# Designing a minibinder against a GatB/YqeY domain

The target is a GatB/YqeY domain-containing protein from Actinomycetes.

Target sequence: MIAREIKKRHESADVYAKAGRDELADSERAEISVLERYQPKQLSDEELNALVDRVIKQHEVDGGEVSMKAMGQIMKAATAEAKGTADGKRLSTAVRARLQG

Starting minibinder: SNPVFVAAYDLIDKTVKAIFKKYGSTPAMEKAVNDLVHDFWVIERRFDEKVEALPDPGDKKATRKLLKESVSLMRTIFNGFLDRMKKLIKQL

This is the structural model for those sequences.
Amino acid sequence: MIAREIKKRHESADVYAKAGRDELADSERAEISVLERYQPKQLSDEELNALVDRVIKQHEVDGGEVSMKAMGQIMKAATAEAKGTADGKRLSTAVRARLQG
Amino acid sequence: SNPVFVAAYDLIDKTVKAIFKKYGSTPAMEKAVNDLVHDFWVIERRFDEKVEALPDPGDKKATRKLLKESVSLMRTIFNGFLDRMKKLIKQL
């Protein structure tokens, strides 16, 4: 979805700027200027937590380690399941809380 | 996930646990950790996207170059986090 892609570009641009890489941040922002589209309805906190719990449970069932080492793998699955209905910060905060306690 | 990123999250985990054990935590310290974890995920996600966008996604030299960029970004972000945490600890 274009709205989800725009959001990802904003997040990358912000991180690149934090890291002092303004040329990388500007490159991401230039991609954003292409087009904005419809943003899907966002999950409630209860729905978000249920989504994250499901993803972590499935990871464990699949034989995966449930720890911070799996953060990237779990985030990839959670991001795919969310389909743009939760911003990345909400999602990563919820996942970290469960993996680190 | 690339083993480098697995190790990066493990470093966050161990560092945060050590800090919180010694000093406890406050909402501001928790926010700093959440920001760090999110920033690392954004870097990893963008790395994956850039690898998939390569003319040949199996190009190991290009992938290694992109990985070095990600590590450099993560190092800078992590050092900023340590500075931020030091300031927050001084406020305890």

All structures and binding outcomes here are computed rather than measured.

## The binder's N-terminus and helices

The first design combines S1N, at the binder's N-terminus, with D35M in helix 2, and is expected to bind more weakly than the start. S1 hydrogen-bonds to the backbone of target Q73, and D35 forms a salt bridge with target K89. Methionine cannot keep that bridge, but the variant has no reliable docked position, so neither swap can be singled out. The start remains the incumbent.

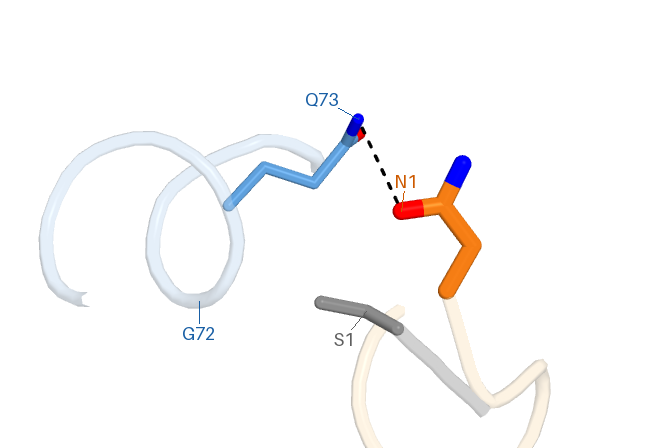
S1N beside target G72 and Q73, with the old side chain gray, the new one orange and target residues blue. Dashes in these pictures mark polar contacts in a single prediction; only those that persist from model to model count as bonds in the text.

The thing to know about S70A, in helix 3, is that it strengthens the predicted interaction, making it the incumbent. Neither side chain holds a target contact, and binder S1 loses its hydrogen bond, so the contacts don't explain the gain. Alanine's preference for helices may steady the fold.

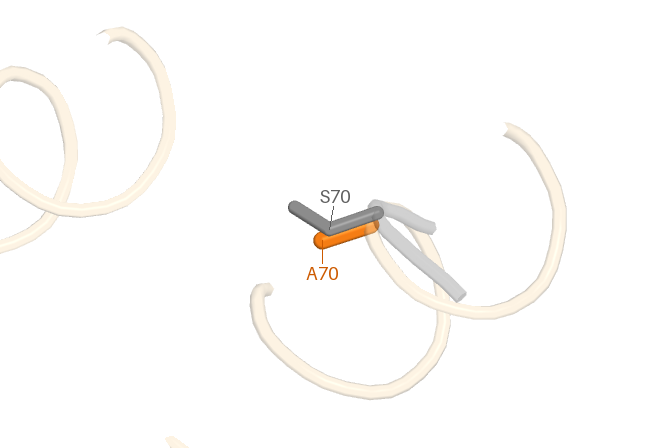
S70A, with no target residue near enough to draw.

V16I in helix 1 with N34D in helix 2 is predicted to leave the binder far less able to bind. In the incumbent, V16 rests against target Q100, while N34 lies on target T93 and hydrogen-bonds to target R96. Aspartate might seem a natural partner for arginine, but the variant cannot be placed with confidence, leaving the cause open.

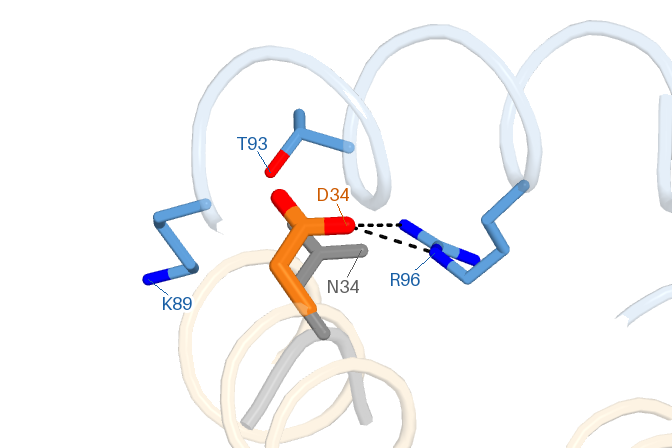
N34D with target K89, T93 and R96.

## Helix 3 and the surface around target A19

The N79L variant, altered in helix 3, is expected to bind more strongly and becomes the incumbent. Neither residue engages the target steadily, although the new model shows binder S1 bonded to target Q73 again and binder E49 paired with target R9. Leucine suits a helix better than asparagine, so the benefit may be indirect.

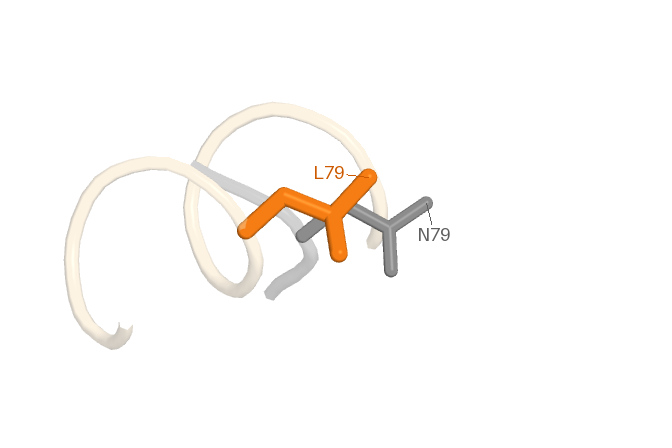
N79L, with no target residue within drawing range.

L73W leaves the computed interaction about where it was, and the incumbent keeps leucine. L73 sits against target Y16, whereas the bulkier tryptophan finds no lasting partner. Meanwhile binder H38 trades several contacts, including its bond to the backbone of target K89, for a hydrogen bond to target S92.

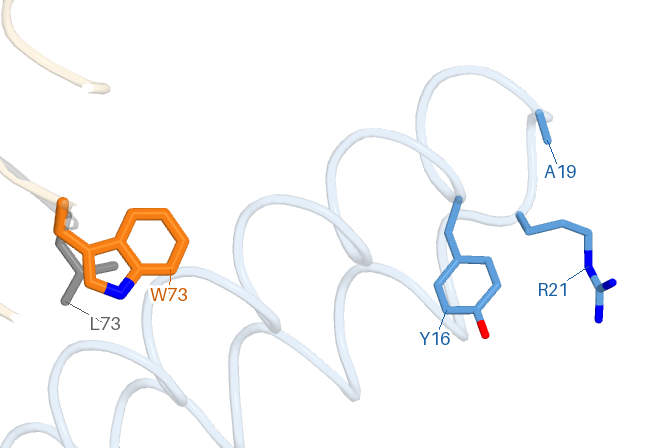
L73W with target Y16, A19 and R21.

K31D in helix 2 with T76P in helix 3 is predicted to make the binder far better able to bind, and both swaps carry forward. K31 puts a positive charge near target K89; aspartate removes that repulsion without making a steady contact itself. Proline, usually awkward in a helix, leans on target A19 as threonine did, while binder I77 leaves target K18. Charge relief is the plausible explanation, but neither swap is tested alone.

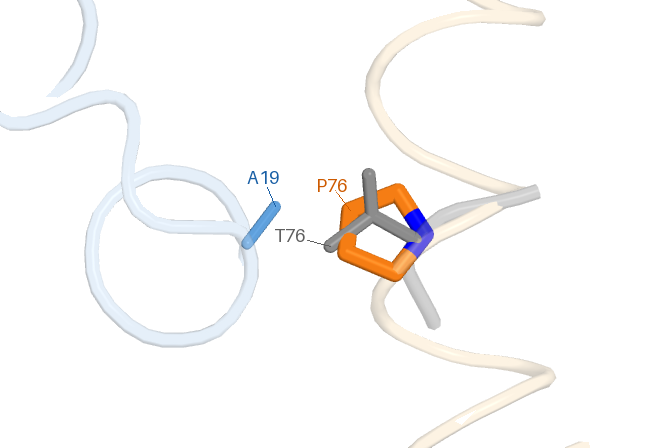
T76P next to target A19.

## Around target K76 and R96

The E44R variant, in helix 2, is expected to bind far more weakly than the incumbent. E44 forms a salt bridge with target K76, while arginine only grazes target G72. Binder D48 also loses its bridge to that lysine, and S1 its hydrogen bond. A positive charge probably disturbs this acidic patch, and new packing by binder Y9 and I77 does not compensate.

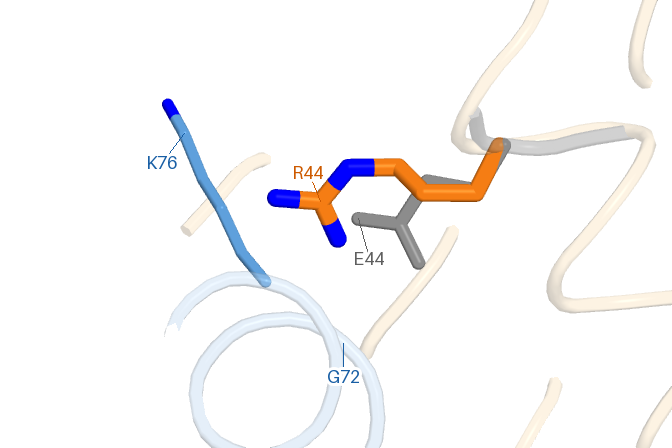
E44R with target G72 and K76.

Pairing E30K in helix 2 with L73V in helix 3 greatly weakens the modelled interaction. Lysine gives up E30's salt bridge with target R96. The shorter valine keeps target Y16 and A19 but no longer reaches R21, and binder I77 picks up target V15 and K18. This design alone cannot apportion the loss.

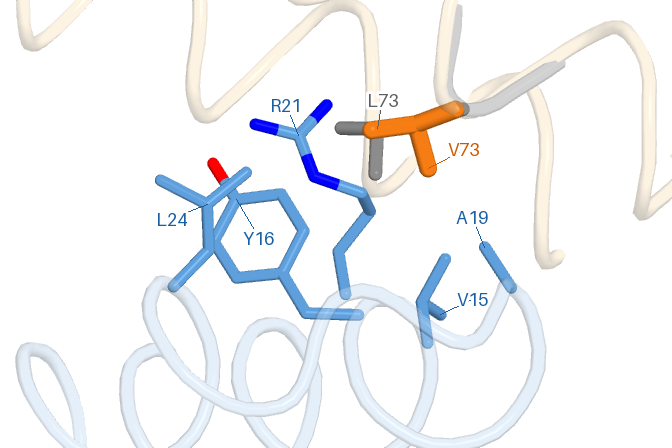
L73V with target V15, Y16, A19, R21 and L24.

S1E with N34S is predicted to leave the binder much less able to bind. The terminal glutamate settles against target G72 in place of the hydrogen bond to Q73. Serine at binder position 34 merely brushes target K89, T93 and R96, apparently too short to reproduce asparagine's packing and hydrogen bond. Either loss could matter.

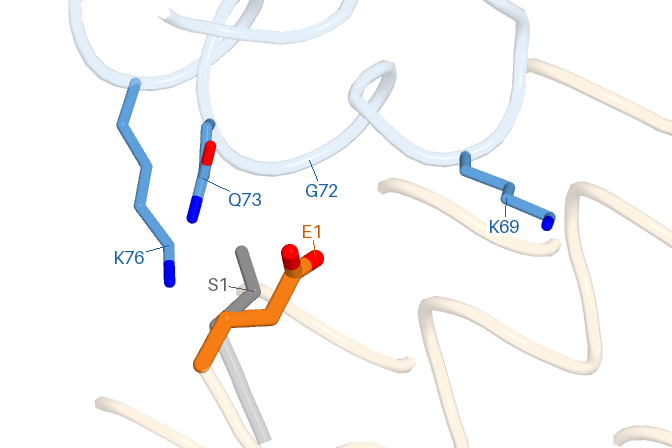
S1E with target K69, G72, Q73 and K76.

E30K on its own is expected to bind far more weakly than the incumbent. The salt bridge to target R96 disappears and no other contact changes, which argues that this arginine wants an acidic partner. The charge reversal is enough for a large loss without L73V.

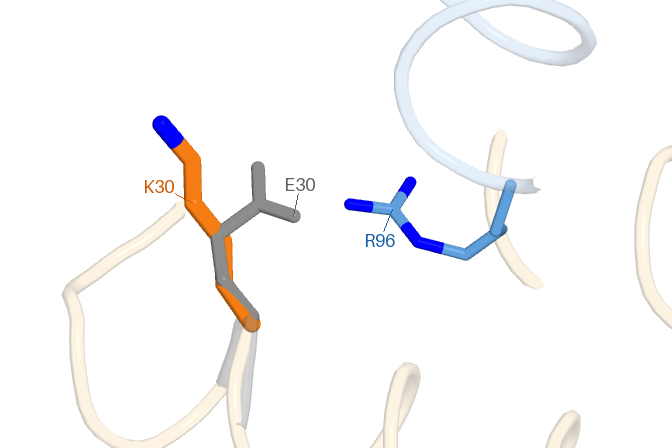
E30K beside target R96.

N34V with the helix 3 swap I77L sharply weakens the predicted interaction. Valine has no polar group for target R96 and also loses T93, while leucine touches target K18 as well as A19. The whole binder shifts, separating its S1, V6 and Y9 from target Q73, K69 and M71, respectively. N34 may help set the orientation, though I77L could contribute to the movement.

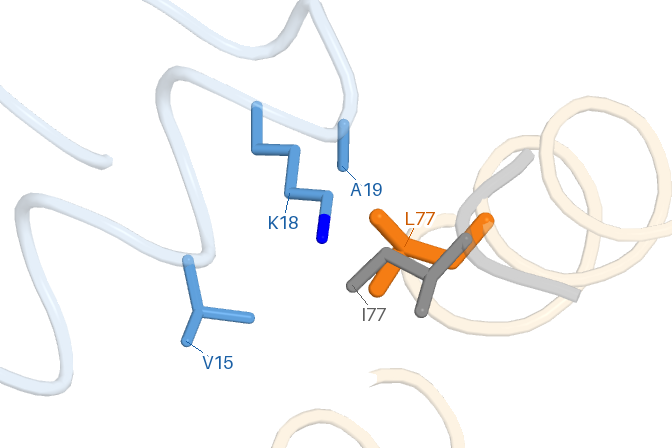
I77L with target V15, K18 and A19.

E44Q is computed to leave the binder less able to bind. Glutamine keeps roughly glutamate's shape but loses the bridge to target K76 and only skims G72. Binder S1 also loses its hydrogen bond, while D39 gains contact with target K18. Neutralizing E44 costs less than reversing it, as one would expect if charge matters here.

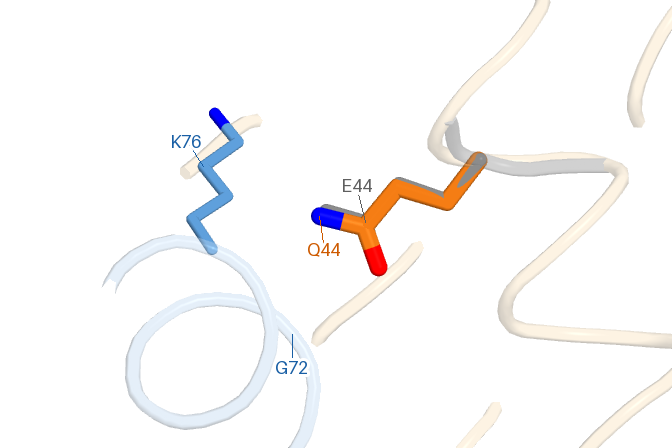
E44Q with target G72 and K76.

## Near target R21 and S92

The S72D variant, in helix 3, is expected to bind on par with the incumbent and is not kept. Serine hardly reaches target R21, and aspartate makes no steady contact. An opposite charge nearby does not guarantee a salt bridge.

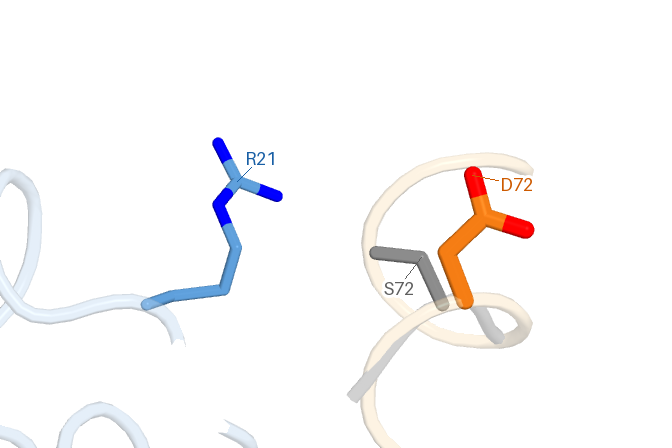
S72D near target R21.

H38E in helix 2 with I77F in helix 3 strengthens the predicted interaction, giving a new incumbent. Glutamate keeps histidine's packing against target G88 and K89, but hydrogen-bonds to target S92 instead of the K89 backbone. Phenylalanine loses isoleucine's contact with target A19. An acid beside that lysine makes chemical sense, although the two swaps' contributions cannot be separated.

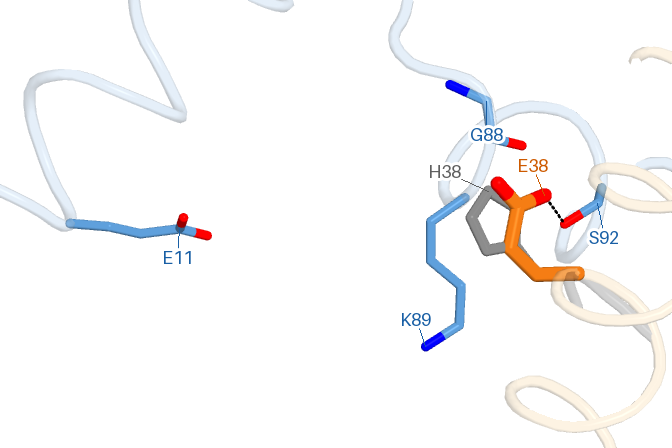
H38E with target E11, G88, K89 and S92.

## Helices 1 and 2 against the target's C-terminal region

I12F in helix 1 with N34K is predicted to leave the binder far less able to bind. I12 only brushes target Q100, whereas N34 holds target T93 and R96. Lysine would bring positive charge to a basic surface, and phenylalanine adds bulk, but without a trustworthy docked structure both explanations are conjecture.

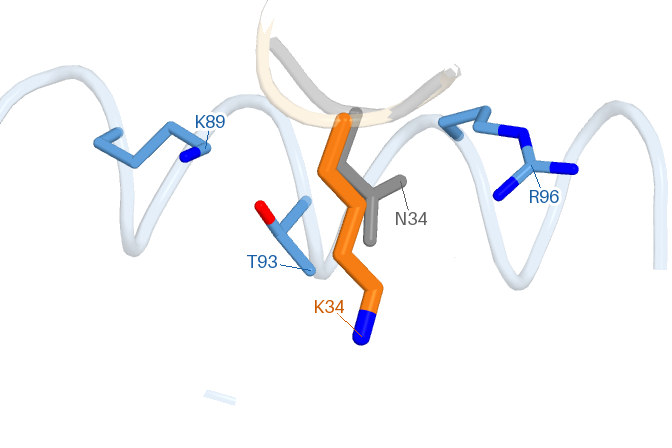
N34K laid onto the incumbent's pose, with target K89, T93 and R96.

The design with D10G in helix 1 and N34E is expected to bind more weakly than the incumbent. Glycine gives up most of D10's contact with target K69 and may loosen the helix. Glutamate still lies on target T93 but, despite its charge, loses the bond to R96. Binder D13, V37 and E38 shed contacts too.

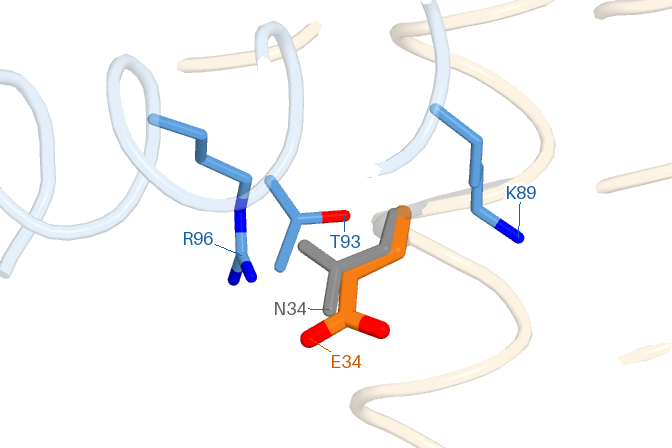
N34E with target K89, T93 and R96.

S1E together with E44R weakens the modelled interaction. The terminal glutamate touches target Q73 without serine's hydrogen bond. In this incumbent E44 only grazes target G72; arginine packs there more fully but brings its charge near target K76. Repulsion may contribute, as may binder D13's lost backbone hydrogen bond to target Q100.

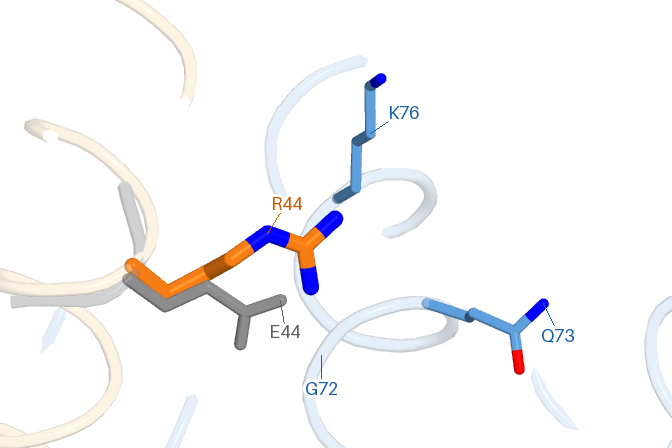
E44R with target G72, Q73 and K76.

## The interface as a whole

The best design carries K31D, H38E, S70A, T76P, I77F and N79L. It is predicted to bind far better than the start, with a confidently modelled interface.

Final sequence: SNPVFVAAYDLIDKTVKAIFKKYGSTPAMEDAVNDLVEDFWVIERRFDEKVEALPDPGDKKATRKLLKEAVSLMRPFFLGFLDRMKKLIKQL

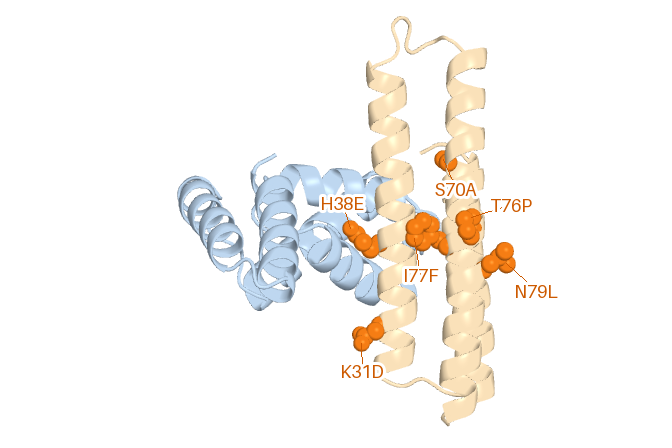
The final complex, with the target pale blue, the binder pale orange and side chains that differ from the start as orange spheres.

The predictions favor a binder that lays helices 1 and 2 across target residues 68 to 100. Large aromatics and smaller nonpolar side chains supply the packing: binder Y9 on target M71 and G72, W41 on target G72, M75 and K76, and V33 and V37 along target R96. Binder V6 and D10 cover target K69, while D13 and V16 meet target Q100. Helix 3 has no steady target contact in the final model, so the gains from A70 and L79 probably act through the fold.

Along helix 2, the predictions favor acids facing the target's basic residues: E30 for target R96, D35 and E38 around target K89, and E44 near target K76, although that last bridge is absent from the final model. They also favor keeping the small, neutral hydrogen-bonders S1 and N34, since every design replacing either fares worse, though always alongside another swap. The clearest thing to avoid is positive charge at binder positions 30 and 44, and probably at 31 and 34 as well.